# A nanobody interface on a Prevotellaceae YD repeat protein

The target is a YD repeat-containing protein from Prevotellaceae, and the sequence used here may represent a single domain of it.

Target sequence: MVIAMCLSTVSSYAANNQSEAQKVEYRYEYDEQGRLAFKEMLSWDEATQQWQKSSRLTYKYFKNGYNEEVSQWNADKQTYDIPSQVTLYRSQAPNLTTVKTYKMNEAHDNMYLTSRTVVMEPLDAYLLALK

Starting nanobody (VHH) sequence: DVQLVESGGGLVQPGGSLRLSCAASGFTSSNVLLSWFRQAPGKEREFIGAINWNGDSEYYAVSEKGRFTISRDNSKNTLYLQMNSLRPEDTAVYYCAALEGPITTRYPEFYHYWGQGTLVTVSS

The two are predicted to dock like this:
């Protein structure tokens, strides 16, 4: 377990110095290969004195990349809703990654593209790292 | 391991009908979206329609509504595509694809599993 050491950083400490700062806890689960599978955020509910589920990142891996899914906790159903947003990370070449973000439409029958970014490392920097 | 195997392709005359099958196995989740795509020579893969693992919801490309029907046999983990009123422009390789997780999408890059495809030729 990693304890947040906000005391060691001035800007982090100053942000945490706000009145009634929300208590937040993160829980992590890993797949059989040791890769992050879930990151769950919980917030402390002072009225009930209980941790409340809030949101979850889900990671799905495959040969040329991974998907990051964002889901919100539905307290009425006691489950996470279908993902509201998915980001697709795809390796197109050793030094080239595309990052596409999609949001779920209102009808929940498709996702639509909201952002597309191409991340390219200079090839010489990549080749030097390989040696 | 997830496997998808298409079958039922072949040569058919314009105006004819054809039923494709996709045998699916190896899923670890009950939240699976099963889809049909097609790819004509020189074109990108095109979404036809999808059905969720439970068979509750069907989704079709607007252009294919009314001619094509997706269905699933609950007892055999088999996805079907019934194609009617076939036209020469329906000539393509037809693919079965699957996506684990509670996501509905028409974008092929979301789909993790693909069959090898089955060729449909519509010609007189």
């Amino acid at each position: 377990m990693v304890i947040a050491m906000c005391l060691s950083t001035v800007s982090s400490y100053a942000a945490n110095n706000q009145s009634e700062a929300q208590k937040v806890e993160y829980r992590y689960e890993y797949d059989e290969q040791g890769r992050l599978a879930f990151k769950e955020m919980l917030s402390w509910d002072e009225a009930t004195q209980q941790w409340q589920k809030s949101s979850r990142l889900t990671y799905k891996y495959f040969k040329n990349g991974y998907n990051e899914e964002v889901s919100q906790w539905n307290a009425d159903k006691q489950t996470y809703d279908i993902p509201s947003q998915v980001t697709l990370y795809r390796s197109q070449a050793p030094n080239l990654t595309t990052v596409k973000t999609y949001k779920m439409n209102e009808a929940h029958d498709n996702m639509y593209l909201t952002s597309r970014t191409v991340v390219m490392e200079p090839l010489d920097a990549y080749l030097l790292a390989l040696k | 391991d997830v496997q998808l195997v298409e079958s039922g392709g072949g040569l058919v005359q314009p105006g004819g009908s054809l039923r494709l099958s996709c045998a699916a196995s190896g899923f670890t989740s009950s939240n699976v979206l099963l889809s049909w795509f097609r790819q004509a020579p020189g074109k990108e893969r095109e979404f036809i329609g999808a059905i969720n693992w439970n068979g509750d919801s069907e989704y079709y490309a607007v252009s294919e509504k009314g001619r094509f029907t997706i269905s699933r046999d609950n007892s055999k983990n088999t996805l079907y595509l019934q194609m009617n009123s076939l036209r020469p422009e329906d000539t393509a390789v037809y693919y079965c694809a699957a996506l684990e997780g509670p996501i509905t999408t028409r974008y092929p890059e979301f789909y993790h599993y693909w069959g090898q495809g089955t060729l449909v030729t519509v010609s007189s």

The site spans several strands and their neighbouring loops. The target's strands present nonpolar and aromatic side chains, including Phe62, Val86, Leu88, Tyr102 and Met111, among the charged Lys60, Glu69, Arg90 and Lys100. Its loops contribute Ile82, Pro83 and the stretch from His108 to Asn110.

The starting nanobody meets this surface mainly through CDR3. Numbering is sequential along each chain and follows no antibody scheme. Each design is made from, and compared with, the best one so far, called the incumbent. All structures and outcomes here are computational predictions that only experiments could confirm.

## Contacts along the strands and the Asp109 loop

Design 1 combines Y59R in CDR2 with R106E, Y107I and E109R in CDR3, and it is far inferior to the starting design by the score. In the incumbent, binder Tyr59, Arg106 and Tyr107 rest against target Asp109, Asn110 and Tyr102, respectively. Binder Glu109 lies on target Leu88, forms a salt bridge with Lys100, and hydrogen bonds to Tyr102 and, through its backbone, to Arg90. The variant cannot be placed reliably. Reversing a charge beside target Lys100 is a plausible cause, but the four substitutions cannot be separated.

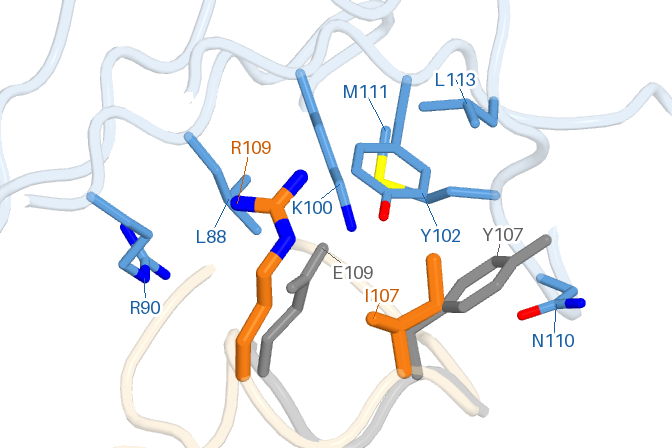
E109R and Y107I are laid onto the earlier design's pose, with old side chains in gray, new ones in orange, and target residues including Arg90, Lys100 and Tyr102 in blue. In every panel, a dashed line is a polar contact in that particular model; the discussion ignores those that don't recur across predictions.

Design 2, T104V in CDR3, is about level with the incumbent. Valine keeps threonine's branched shape and sits against target Asp109 just as threonine does, which suggests that the hydroxyl contributes little. The substitution is not kept.

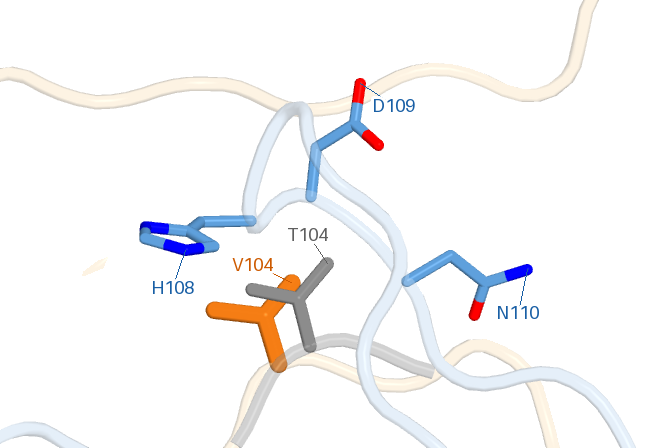
T104V is shown beside target His108, Asp109 and Asn110.

With G101A in CDR3, design 3 also leaves the score essentially unchanged. Binder Gly101 only grazes target Lys60, and alanine adds an equally faint contact with Glu69. There seems to be room for a methyl group but little to gain from it, and glycine stays.

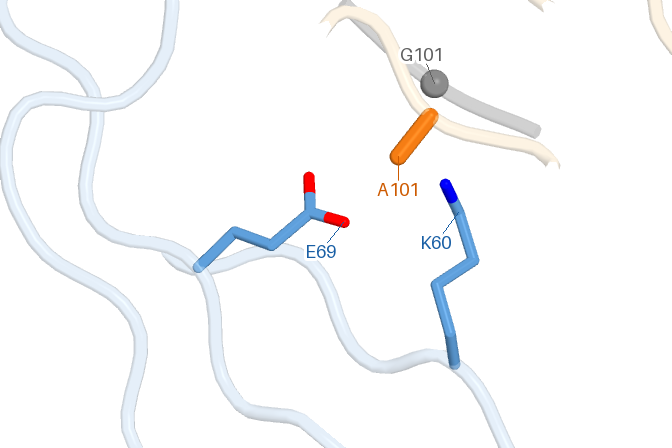
G101A is shown with target Lys60 and Glu69.

Design 4 carries E109W alone and is inferior by the score. Tryptophan cannot reproduce the glutamate's salt bridge to target Lys100, and no dependable binding geometry emerges. Although target Leu88 and Tyr102 might look like partners for a large ring, this position appears better served by the smaller, charged side chain.

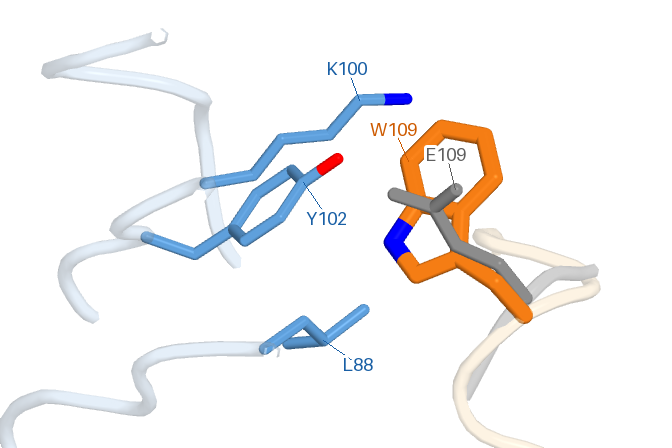
E109W is shown among target Leu88, Lys100 and Tyr102.

## CDR3 between target Pro83 and Tyr102

Design 5 makes four CDR3 substitutions, P102L, I103D, T104S and Y107A, and by the score it is far inferior. In the incumbent, binder Pro102 and Ile103 both lean on target Pro83, with Ile103 also touching Glu69. The variant has no trustworthy pose for comparison. An aspartate at binder position 103 would remove nonpolar surface and could repel target Glu69, though this design does not isolate that effect.

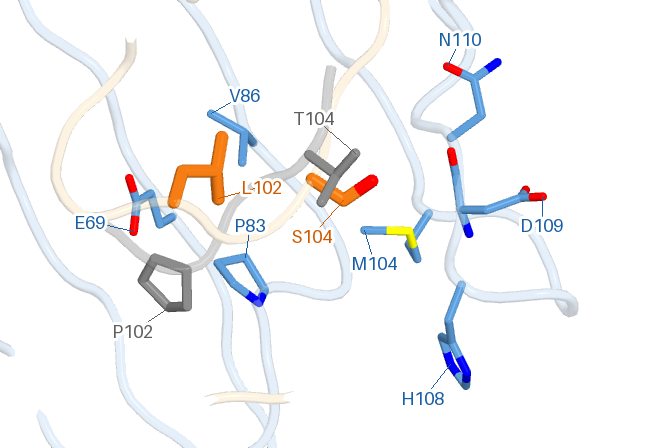
T104S and P102L are shown with target residues including Glu69, Pro83 and Asp109.

Y107F, in design 6, scores about the same as the incumbent and is not adopted. Phenylalanine lies against target Tyr102 as the binder's tyrosine does, so the hydroxyl at position 107 appears dispensable.

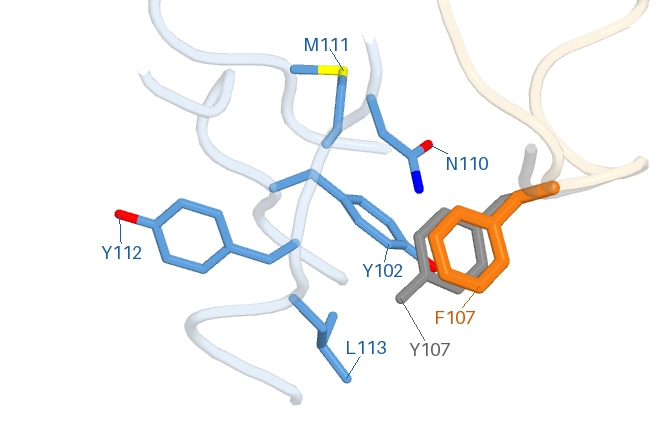
Y107F is shown near target Tyr102, Asn110 and Met111.

Design 7 combines P102L, I103T, Y107A and H112V, all in CDR3, and is neither superior nor inferior by the score. Binder Leu102 only brushes target Ile82 and Pro83, while Thr103 meets target Met111 in place of Glu69 and Pro83. Binder Ala107 and Val112 retain the contacts with target Tyr102 and Phe62, but Glu109 loses its backbone hydrogen bond to target Arg90.

Because P102L and Y107A are tolerated here, suspicion for design 5 shifts toward I103D or T104S. A level result may also conceal offsetting gains and losses. The starting design remains the incumbent.

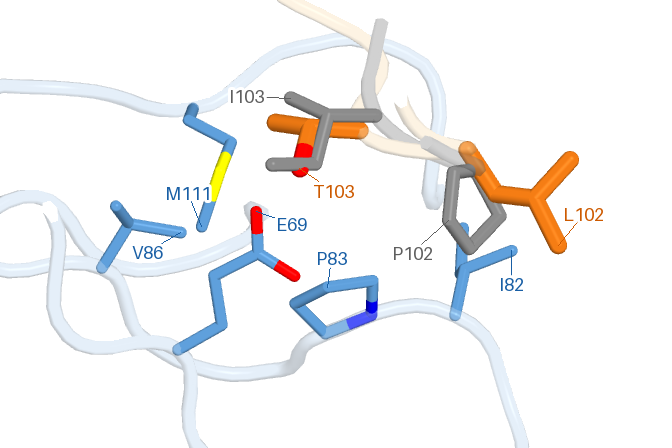
I103T and P102L are shown with target Glu69, Ile82, Pro83, Val86 and Met111.

## CDR2 and CDR3 at target Asp109 and Asn110

Design 8 introduces Y59K in CDR2, with no appreciable change in the score. The tyrosine rests on target Asp109, whereas lysine finds no lasting partner despite its complementary charge. The tyrosine stays, but its contact seems to matter little.

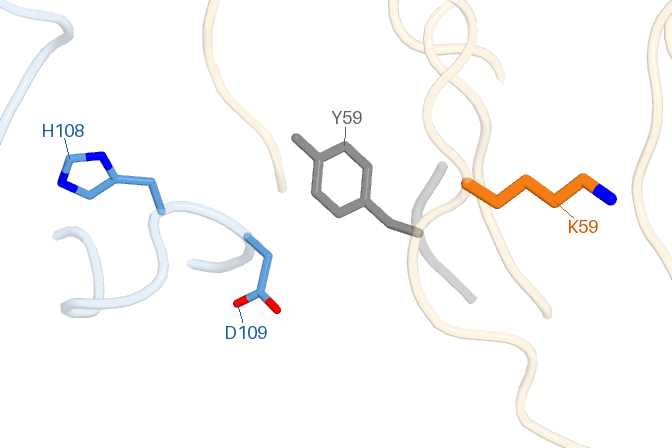
Y59K is shown alongside target His108 and Asp109.

The CDR3 substitutions E100Q, I103R, T104W and R106L make design 9 far inferior by the score. In the incumbent, binder Glu100 skims target Lys60, Ile103 lies against Glu69 and Pro83, and Thr104 meets Asp109. Binder Arg106 contacts target Asn110 and hydrogen bonds to it through the backbone. The variant's placement is too uncertain to show what survives. Two bulkier neighbours at binder positions 103 and 104 may crowd the interface, but no single substitution can be blamed.

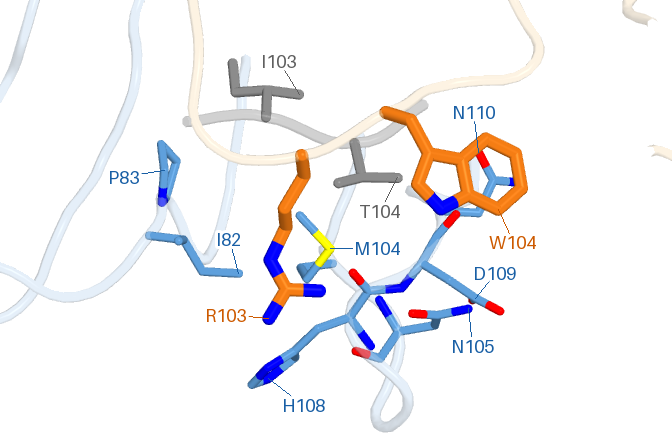
I103R and T104W are laid onto the earlier design's pose near target Pro83, Met104, Asp109 and Asn110.

## CDR3 around target Met111 and the adjoining strands

Design 10 makes Y107A on its own and is superior by the score, becoming the incumbent. Alanine still touches target Tyr102, so the contacts do not explain the gain. One possibility is that the six-membered rings of tyrosine and phenylalanine fit somewhat awkwardly here. The same substitution is present in designs 5 and 7, which shows how companions can mask a useful change.

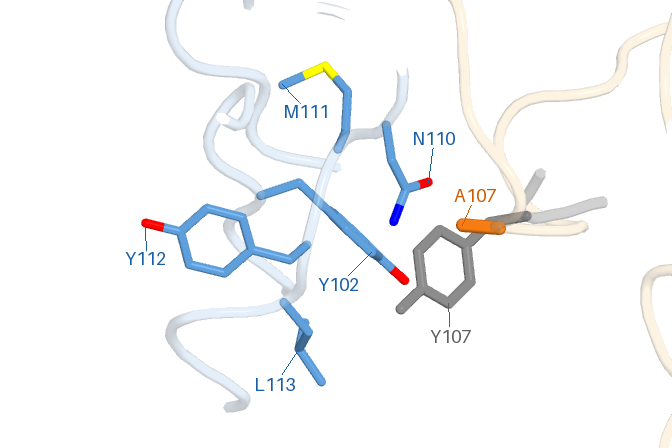
Y107A is shown with target Tyr102 and the stretch from Asn110 to Leu113.

Design 11 adds T105S in CDR3 and is inferior to the new incumbent by the score. Both threonine and serine contact target Met111, leaving no lost partner to account for the decline. Threonine's extra methyl group may improve the fit or help hold the loop's shape. Binder Thr105 is retained.

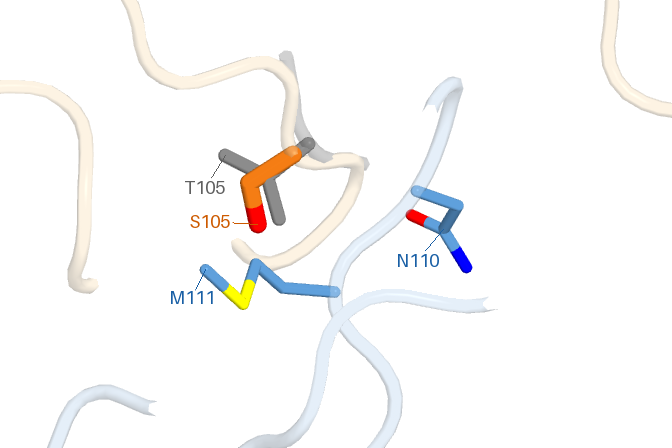
T105S is shown next to target Asn110 and Met111.

E109L leaves design 12 far inferior by the score. The incumbent's glutamate pairs with target Lys100 and hydrogen bonds to Tyr102, while its backbone bonds to Arg90. Leucine can make neither side-chain interaction, and the variant yields no reliable pose. Together with E109W, this points to a need for the carboxylate, since a nonpolar residue of similar size does not suffice.

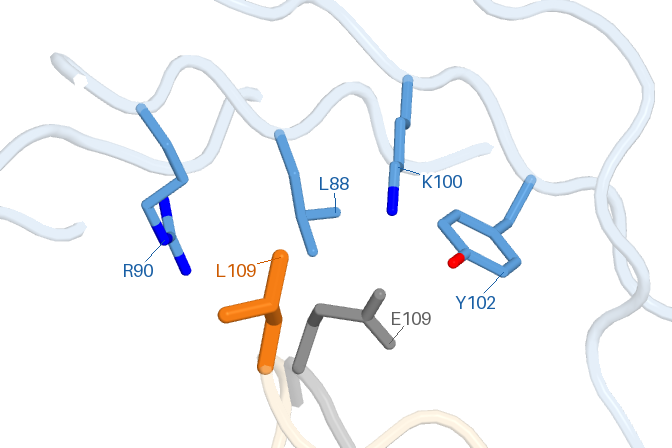
E109L is shown among target Leu88, Arg90, Lys100 and Tyr102.

Design 13, I103W, is far inferior to the incumbent by the score. Binder Ile103 sits against target Pro83 and Met111 in this background, and the tryptophan variant cannot be positioned with confidence. Its fused rings may be too broad for the space, although no dependable structure demonstrates a clash.

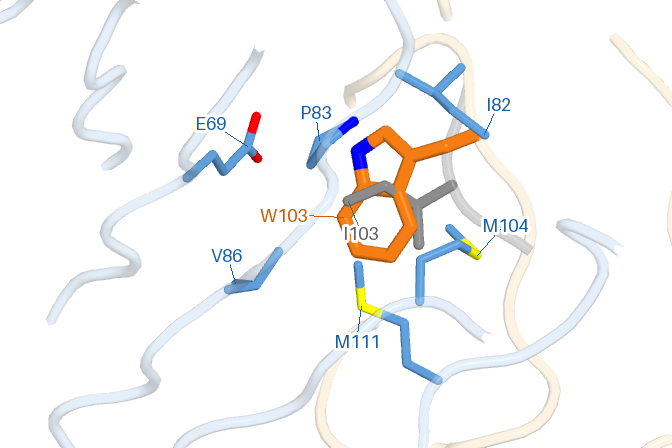
I103W is shown with target residues including Glu69, Pro83, Met104 and Met111.

Design 14 makes A107H, is superior by the score, and takes over as the incumbent. Histidine preserves the contact with target Tyr102 and adds a hydrogen bond to the backbone of target Met111. Elsewhere, binder Pro102 regains contact with target Pro83, and binder Thr105 gains a hydrogen bond to target Asn110. The compact imidazole ring plausibly puts a polar nitrogen where tyrosine, phenylalanine and alanine have no equivalent. Small size alone therefore does not seem to be what this position needs.

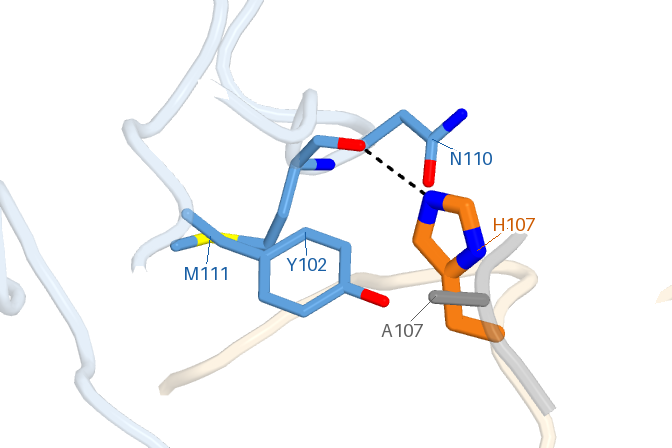
A107H is shown beside target Tyr102, Asn110 and Met111.

Design 15 joins G55D and D56G in CDR2 with I103Y and R106H in CDR3, and by the score it is superior, so all four are carried forward. Neither CDR2 position has a persistent target contact before or after. Binder His106 keeps the arginine's contact and backbone hydrogen bond with target Asn110.

The largest visible change is at binder position 103. Isoleucine touches target Glu69, Pro83 and Met111, while tyrosine keeps those contacts, reaches Ile82, Val86 and Met104, and hydrogen bonds to Glu69. A ring narrower than tryptophan's, tipped with a hydroxyl, seems to suit this nonpolar patch with its acidic edge. I103Y is thus a plausible contributor, but no design isolates it. The gain comes despite the loss of the binder Pro102 and Thr105 interactions acquired in design 14, and of close packing between binder Glu109 and target Lys100, whose salt bridge remains.

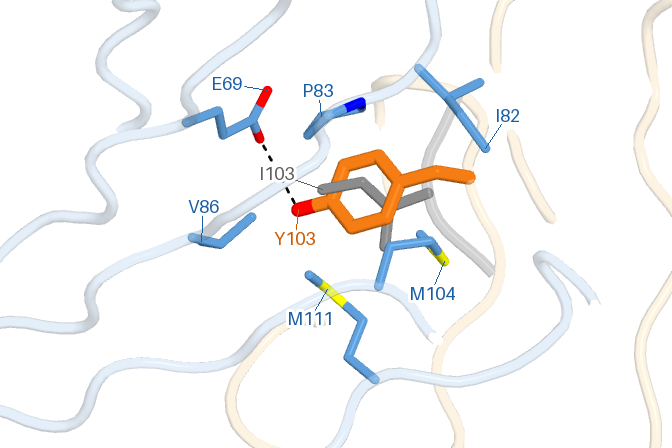
I103Y is shown among target Glu69, Ile82, Pro83, Val86, Met104 and Met111.

## The interface as a whole

Design 15 is the best overall and is far superior to the starting design by the score, with a confidently predicted interface. It differs from the start by G55D, D56G, I103Y, R106H and Y107H.

Final nanobody sequence: DVQLVESGGGLVQPGGSLRLSCAASGFTSSNVLLSWFRQAPGKEREFIGAINWNDGSEYYAVSEKGRFTISRDNSKNTLYLQMNSLRPEDTAVYYCAALEGPYTTHHPEFYHYWGQGTLVTVSS

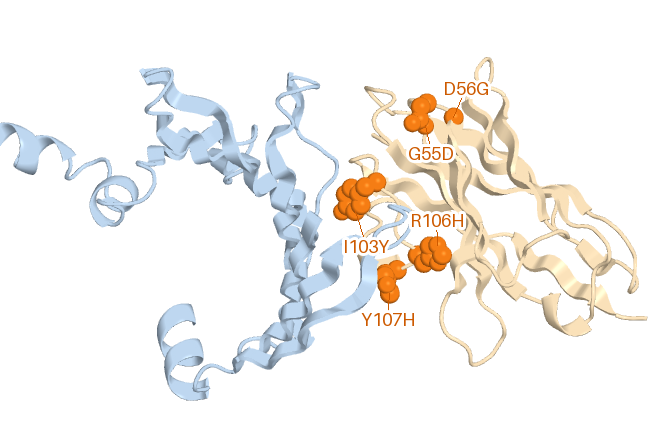
The whole final complex is shown with the target in pale blue, the binder in pale orange, and side chains that differ from the start as orange spheres.

The predictions favor a CDR3 that covers the target's nonpolar surface while pairing with the polar groups around it. Binder position 109 calls for glutamate, facing target Lys100 and Arg90. At binder position 107, histidine does best among the residues tried, lying on target Tyr102 and bonding to the Met111 backbone. Threonine is preferred to serine at 105. The best design has tyrosine at 103, linking target Glu69 with the patch around Pro83, although its support comes from a combined change.

Binder Phe110 covers target Val86, Leu88, Tyr102 and Met111, which argues for a nonpolar ring there, though it is never varied. In the final model, the backbones of binder Glu100 and His106 bond to target Lys60 and Asn110, respectively. Binder His112 rests on target Phe62 and bonds to the backbone of Tyr61. Binder positions 59, 101 and 104 tolerate the single substitutions tried, without benefit.

The predictions disfavor replacing binder Glu109 with a nonpolar residue and placing tryptophan at 103. Charged residues at 103 and a charge reversal at 109 also warrant caution, though they appear only alongside other substitutions.